Interviewer: The site on this target, large ribosomal subunit protein uL29 from Chloroflexota, is mostly helical and mixes aromatic rings with charged and polar groups. How does a binder cover the greasy parts while satisfying the polar ones? We begin with a 92-residue minibinder.

The target sequence: MRVHDVRELNDDQLREELTKAYREYQNLRFRMTTNQLPDTNQPKLVRKSIARLKTIMRERGLDQ

The starting binder: MSLEEFEKLSLKEKKKEITRTLWRLKDAVMAIGDLLDDLNAKVKKLAKDDGKIKKKADKILKIIKKIMITIQGQIQPLIDEAKEAARAIAKQ

Modelled complex:
Amino acid sequence: MRVHDVRELNDDQLREELTKAYREYQNLRFRMTTNQLPDTNQPKLVRKSIARLKTIMRERGLDQ
Amino acid sequence: MSLEEFEKLSLKEKKKEITRTLWRLKDAVMAIGDLLDDLNAKVKKLAKDDGKIKKKADKILKIIKKIMITIQGQIQPLIDEAKEAARAIAKQ
Repeated sequence: MRVHDVRELNDDQLREELTKAYREYQNLRFRMTTNQLPDTNQPKLVRKSIARLKTIMRERGLDQ
Repeated sequence: MSLEEFEKLSLKEKKKEITRTLWRLKDAVMAIGDLLDDLNAKVKKLAKDDGKIKKKADKILKIIKKIMITIQGQIQPLIDEAKEAARAIAKQ
């Protein structure tokens, strides 16, 4: 998700997207570890999305 | 935040800081996963460049996989358990 799209989310949507991103990271890592998905850069990309979400949350004075 | 700064917080703020610190721990563990991916790729490339080290390279790759299994199977669930306990404390 691009930064521009993240800024359009309300506070509740932002928290939900962050929760989804952490879950997606765990799912990707599990599938890679169990050889269900080849080695990729996808977990790093999801971590970048998490960083973007957390940046916007910090700007709004929100806590996780 | 330092421990000295933490001690000055209200009880409610202390409880929120515990939850926030647990999320930081989860992030740090995810960063370890990224570093292990990087190491894994470099060891595989080294083994292609030098076929004589294949057995030792395979040993490193096997250890990396064991570490990743431990992270995903044990460490992340334990952090999640701690986060659930922190949420219960914050409701008190």

Designer: Every structure and outcome here is a computed prediction, with no laboratory measurement behind it. The binder meets the target through its second and third helices, and each step is compared with the working design, the best so far.

Interviewer: The first substitution is Lys83 to Gln, in helix 3, where the lysine has no lasting target contact. Is binding more or less avid?

Designer: Apparently neither; predicted binding looks unchanged, so Lys83 stays. The glutamine grazes target Thr19 and the binder shifts, with contacts gained and lost that may cancel out.

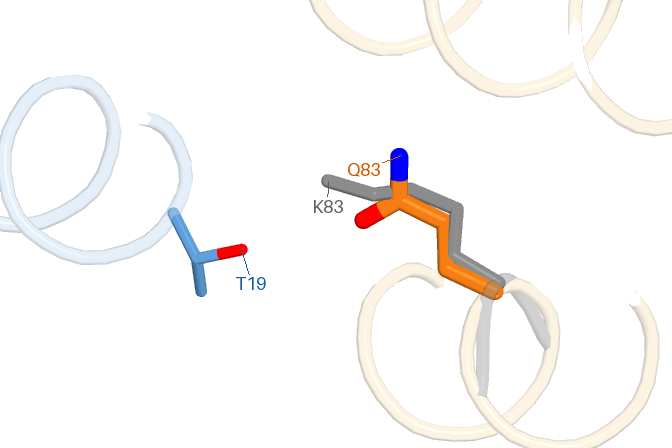
Lys83 to Gln near target Thr19, with the old side chain gray, the new one orange and target residues blue. Here and below, any dashes link polar atoms that lie close in one sampled model; only those that persist from model to model count as bonds in the text.

Interviewer: Next are Ala31 to Phe and Lys65 to Met. The alanine brushes target Arg47, and the lysine hydrogen-bonds to target Asn35. Good or bad news?

Designer: Bad news: predicted binding suffers, and both are dropped. No reliable bound arrangement emerges, so contacts cannot tell us which is responsible.

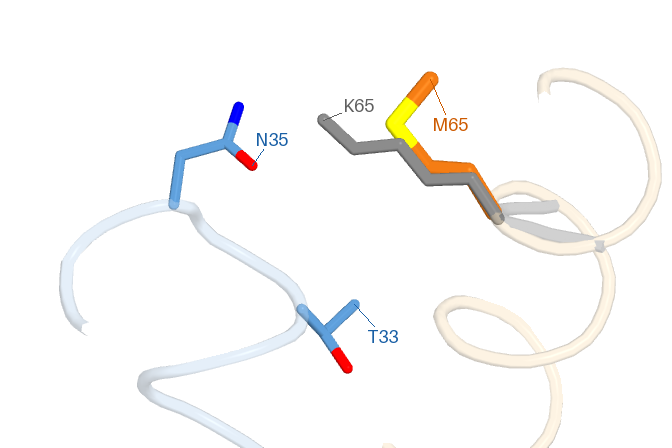
Lys65 to Met, overlaid on the earlier pose, with target Thr33 and Asn35.

Interviewer: Binder Trp23 rests against target Tyr22 and Gln64, and binder Met68 against target Arg29 and Thr33. How would Trp23 to Glu with Met68 to Asp fare?

Designer: Likely on par with the working design, which stands. Glu23 forms a salt bridge with target Lys54, and Asp68 keeps the old packing while pairing with target Arg29. These charge pairs may offset the loss of the ring and of a bridge from binder Arg20 to target Asp63.

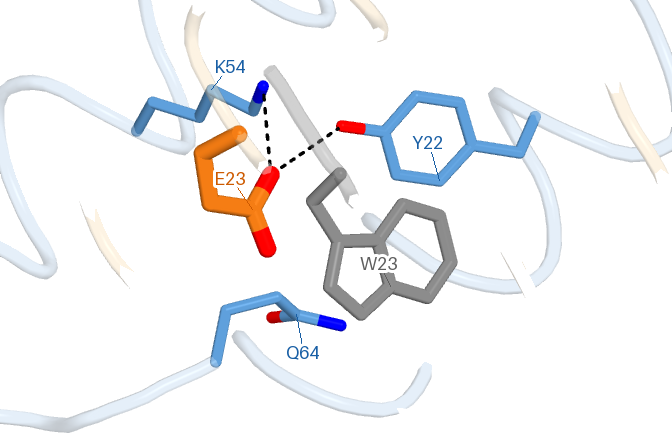
Trp23 to Glu, with target Tyr22, Lys54 and Gln64.

Interviewer: Now Lys16 to Arg and Ile69 to Leu. The lysine pairs with target Asp63, and the isoleucine touches target Thr33. Tighter or looser?

Designer: Tighter, the prediction suggests, and both enter the working design. Each keeps its partner, while binder Gln72 gains hydrogen bonds to target Thr33 and the backbone of target Arg29. The reshaped side chains may let helix 3 settle better, though neither can be credited alone.

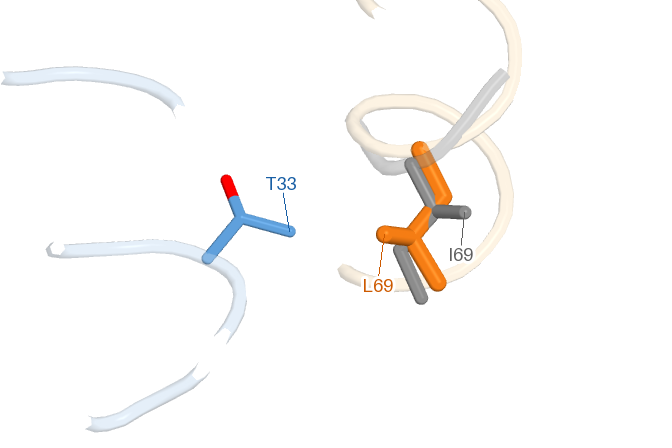
Ile69 to Leu, with target Thr33.

Interviewer: In helix 2, Asp27 lies against target Tyr22, hydrogen-bonds to it and forms a salt bridge with target Lys54. What is the news on Asp27 to Ala?

Designer: Very bad: predicted binding falls sharply, with no dependable placement on the target. A methyl group can supply neither polar interaction, which probably explains the loss. Asp27 stays.

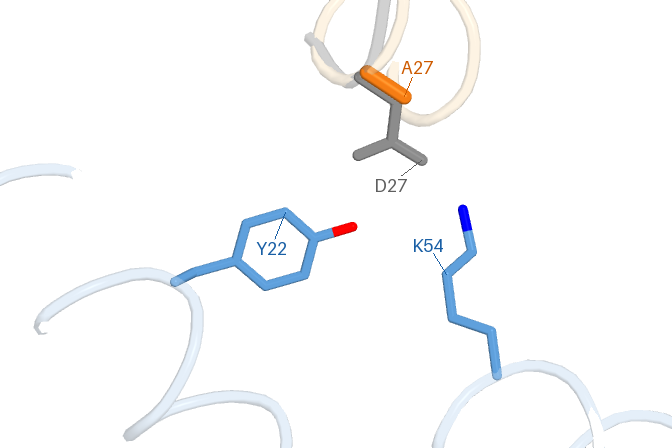
Asp27 to Ala, overlaid on the earlier pose, with target Tyr22 and Lys54.

Interviewer: Suppose the binder carries Trp23 to His, Gly33 to Glu and Asp34 to Tyr. On the target, the tryptophan covers Tyr22 and Gln64, the glycine skims Tyr25 and Arg29, and the aspartate bridges Arg29 and Arg47 while touching Lys44. How does it compare?

Designer: Likely far worse than the working design, so none is kept. The complex is too uncertain to read, though removing an acid from between two arginines is one plausible cost.

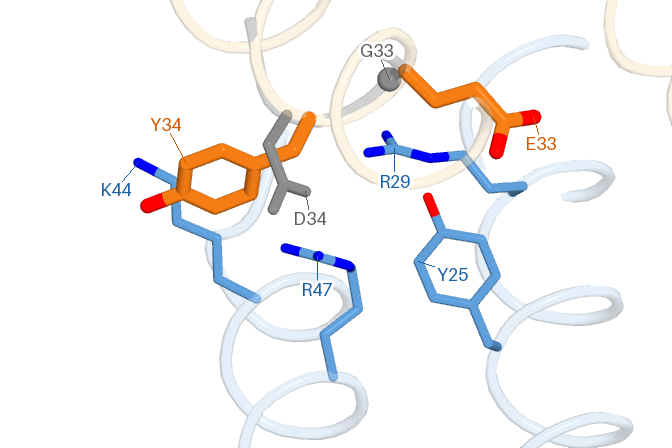
Asp34 to Tyr and Gly33 to Glu, overlaid on the earlier pose, with target Tyr25, Arg29, Lys44 and Arg47.

Interviewer: Take Trp23 to Phe with Gln72 to Asp. The tryptophan's partners are as before; the glutamine makes its two hydrogen bonds and leans on target Arg29 and Phe30. More avid or less?

Designer: Less avid in the prediction, and the pair is set aside. Phe23 keeps the tryptophan's partners. Asp72 trades the hydrogen bonds for a salt bridge with target Arg29, while binder Asp34 loses its own bridge to that arginine. The acids may compete, although the smaller ring could also contribute.

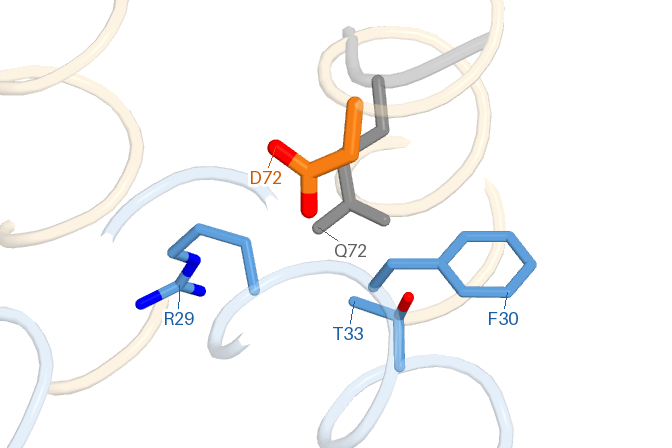
Gln72 to Asp, with target Arg29, Phe30 and Thr33.

Interviewer: Binder Lys65 now sits against target Thr33. Is Lys65 to Ala good news or bad?

Designer: Bad: modelled binding drops steeply and no trustworthy pose remains, so the lysine stays. Its reach may matter, and perhaps its charged tip too, since methionine here also features in a weaker variant.

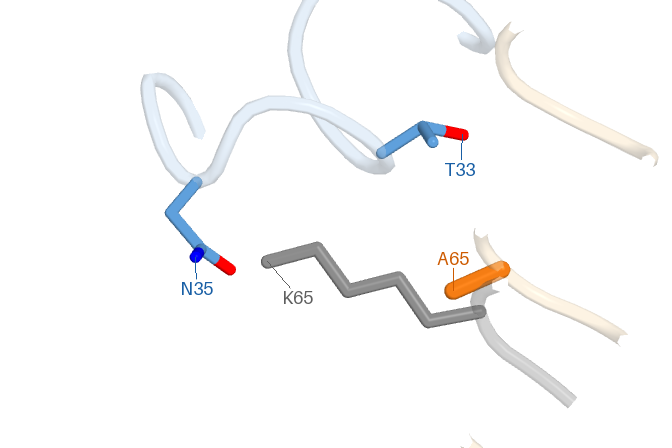
Lys65 to Ala, with target Thr33 and Asn35.

Interviewer: One helical turn along, Met68 contacts target Arg29 and Thr33. How would Met68 to Trp do?

Designer: Likely far worse, and the methionine is retained. There is no credible complex to inspect, but a rigid double ring may be too bulky where flexible methionine fits and small aspartate is tolerated in a paired substitution.

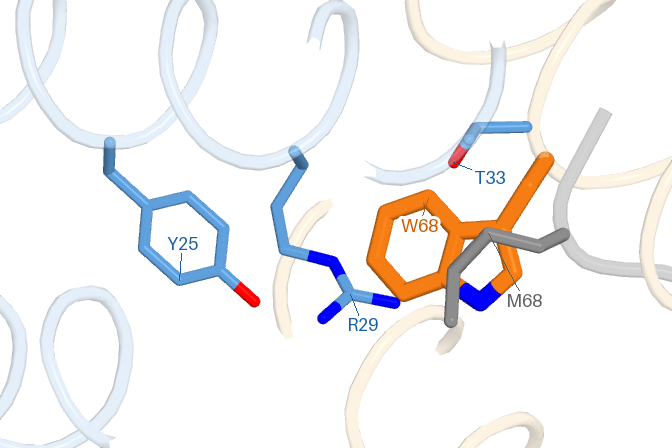
Met68 to Trp, with target Tyr25, Arg29 and Thr33.

Interviewer: This step combines Trp23 to Thr, Asp27 to Tyr and Gly33 to Glu. The first two originals share target Tyr22, the aspartate also holds target Lys54, and the glycine lies by target Tyr25 and Arg29. Stronger or weaker?

Designer: Much weaker, by the prediction, so the working design stands. The binder finds no clear position. Losing Asp27 could be enough, given the alanine result, but the three effects cannot be separated.

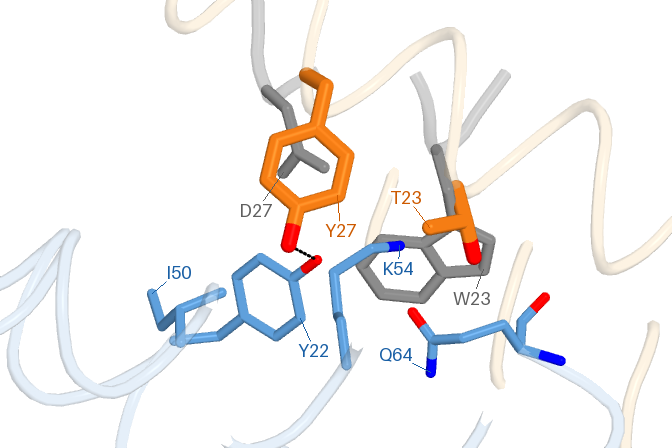
Asp27 to Tyr and Trp23 to Thr, with target Tyr22, Ile50, Lys54 and Gln64.

Interviewer: What news of Gly33 to Phe, Lys83 to Gln and Glu84 to Asp? The glycine only just reaches target Tyr25 and Arg29, and the other two have no regular partner.

Designer: Good news: predicted binding rises, and all three are carried forward. Phe33 lies against target Gln26 and Arg29, while Gln83 and Asp84 make no lasting contact. The binder shifts, giving up some contacts but bringing its Arg16 onto target Gly61 and its Trp23 onto target Leu18. The ring plausibly fills space that glycine leaves empty, though no variant isolates it.

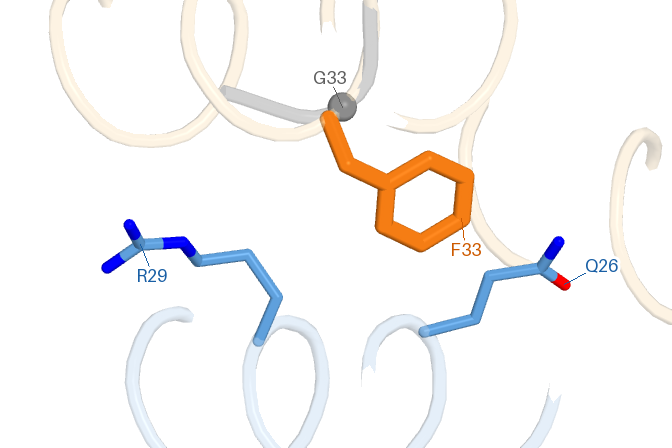
Gly33 to Phe, with the old binder overlaid on the new pose, beside target Gln26 and Arg29.

Interviewer: Consider Trp23 to Asn, Met30 to Gln and Asp34 to Met. On the target, the tryptophan covers Leu18 and Tyr22, the methionine nestles among Tyr22, Tyr25, Arg47 and Ile50, and the aspartate bonds with Tyr25, Arg29 and Arg47. How would that fare?

Designer: Likely far worse than the working design, and nothing is adopted. Without a reliable structure, I can only infer that it strips too much nonpolar packing and charge pairing from helix 2.

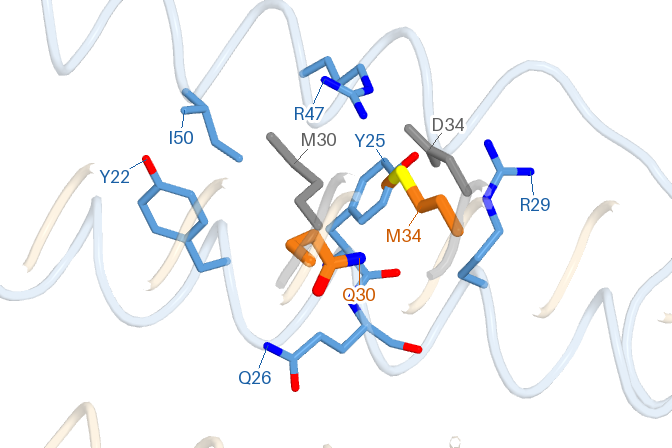
Met30 to Gln and Asp34 to Met, overlaid on the earlier pose, with target Tyr22, Tyr25, Gln26, Arg29, Arg47 and Ile50.

Interviewer: Then come Arg16 to Lys, Met68 to Ile and Asp80 to Asn. The arginine hydrogen-bonds to the target backbone at Gly61 and Leu62, the methionine touches target Phe30 and Thr33, and the aspartate pairs with target Arg23. Does the grip tighten or loosen?

Designer: It is predicted to loosen, so the originals stay. The pose moves, and all three replacements make only glancing contact: Lys16 with target Asp63, Ile68 with target Arg29 and Thr33, and Asn80 with target Gln26. Shorter reach and a lost charge may each contribute.

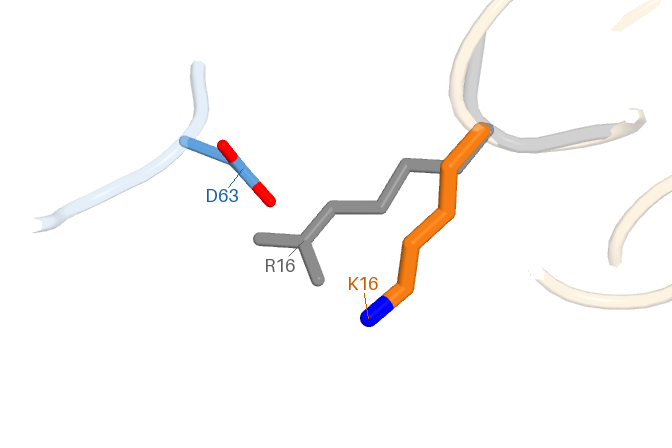
Arg16 to Lys, with the old binder overlaid on the new pose, beside target Asp63.

Interviewer: And Trp23 to Asn alone, where the ring meets target Leu18 and Tyr22? Good news or bad?

Designer: Bad: computed binding suffers, and Trp23 remains. Asn23 touches target Gln64 and hydrogen-bonds to its backbone, while binder Arg16 stops packing against target Gly61. A small neutral amide probably cannot repay the lost ring, whereas the earlier glutamate offers a salt bridge.

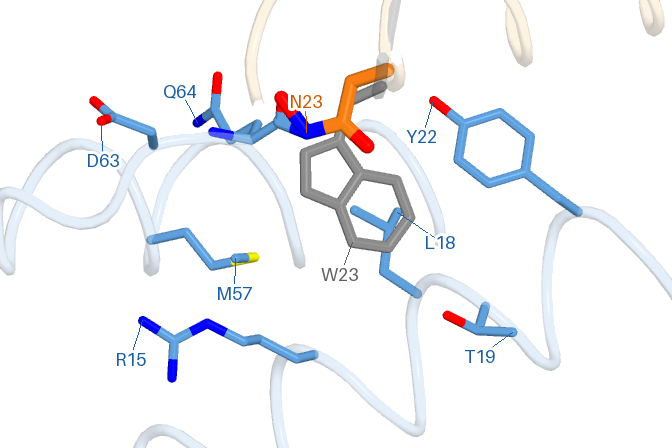
Trp23 to Asn, with target residues including Leu18, Tyr22 and Gln64.

Interviewer: In helix 3, Gln76 lightly brushes target Gln26. How would the binder fare with Gln76 to Ser?

Designer: Likely better than the working design, and the substitution is kept. Ser76 hydrogen-bonds to target Gln26. The shorter side chain may place its hydroxyl at a suitable distance, with less flexibility to lose on binding.

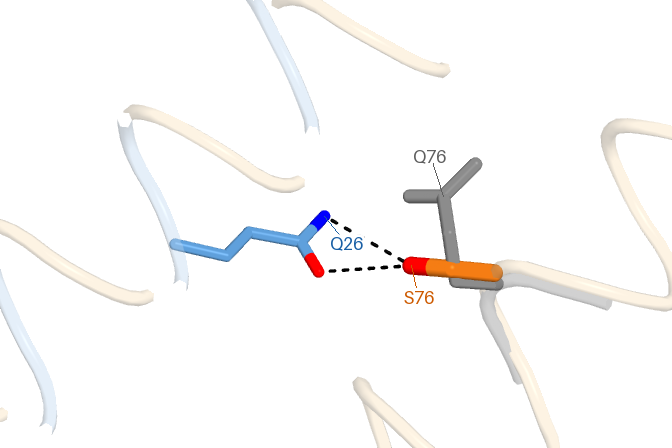
Gln76 to Ser, with target Gln26.

Interviewer: In helix 2, Val43 has no persistent target contact. After Val43 to Ala, is binding more or less avid?

Designer: Less avid, the prediction says, so the valine stays. Ala43 has no target partner either, yet binder Thr19 and Trp23 lose their contacts with target Asp63. Local contacts do not explain this; valine may support the binder's own fold.

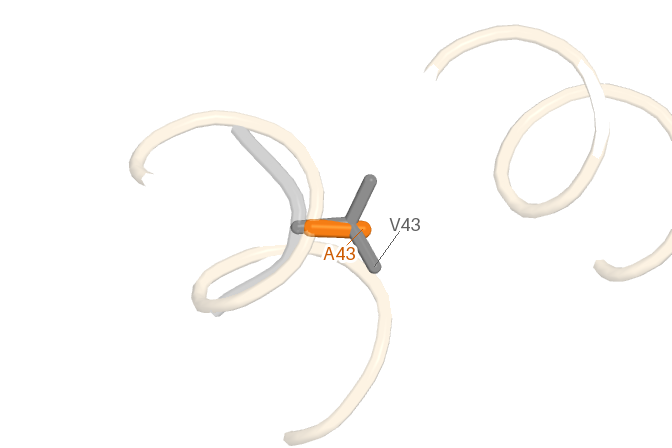
Val43 to Ala, with no target residue close enough to draw.

Interviewer: Which design comes out best overall?

Designer: The one carrying Lys16 to Arg, Gly33 to Phe, Ile69 to Leu, Gln76 to Ser, Lys83 to Gln and Glu84 to Asp. It is predicted to bind far better than the start, with a confidently modelled interface.

Its sequence: MSLEEFEKLSLKEKKREITRTLWRLKDAVMAIFDLLDDLNAKVKKLAKDDGKIKKKADKILKIIKKIMLTIQGQISPLIDEAQDAARAIAKQ

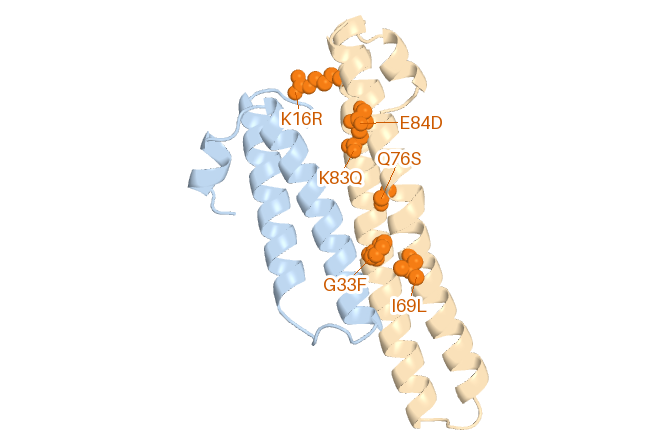
The final complex, with the target pale blue, the binder pale orange and side chains that differ from the start as orange spheres.

Interviewer: So what does this target want from a binder?

Designer: On helix 2, the predictions favor acids facing the target's basic groups: Asp27 for target Lys54 and neighboring Tyr22, Asp34 for target Arg29 and Arg47, and Asp37 for target Arg29. Among these acids, the large nonpolar Trp23, Met30 and Phe33 cover the target helix from Leu18 to Arg29, while binder Arg16 reaches the backbone of the target's tail.

On helix 3, they favor long Lys65, flexible Met68 and aliphatic Leu69 around target Phe30, with neutral, polar Gln72 and Ser76 by target Gln26. Several of these preferences rest only on grouped substitutions or modelled contacts. The clearest cautions come from single substitutions, where the predictions argue against alanine at binder positions 27, 43 and 65, tryptophan at 68 and asparagine at 23.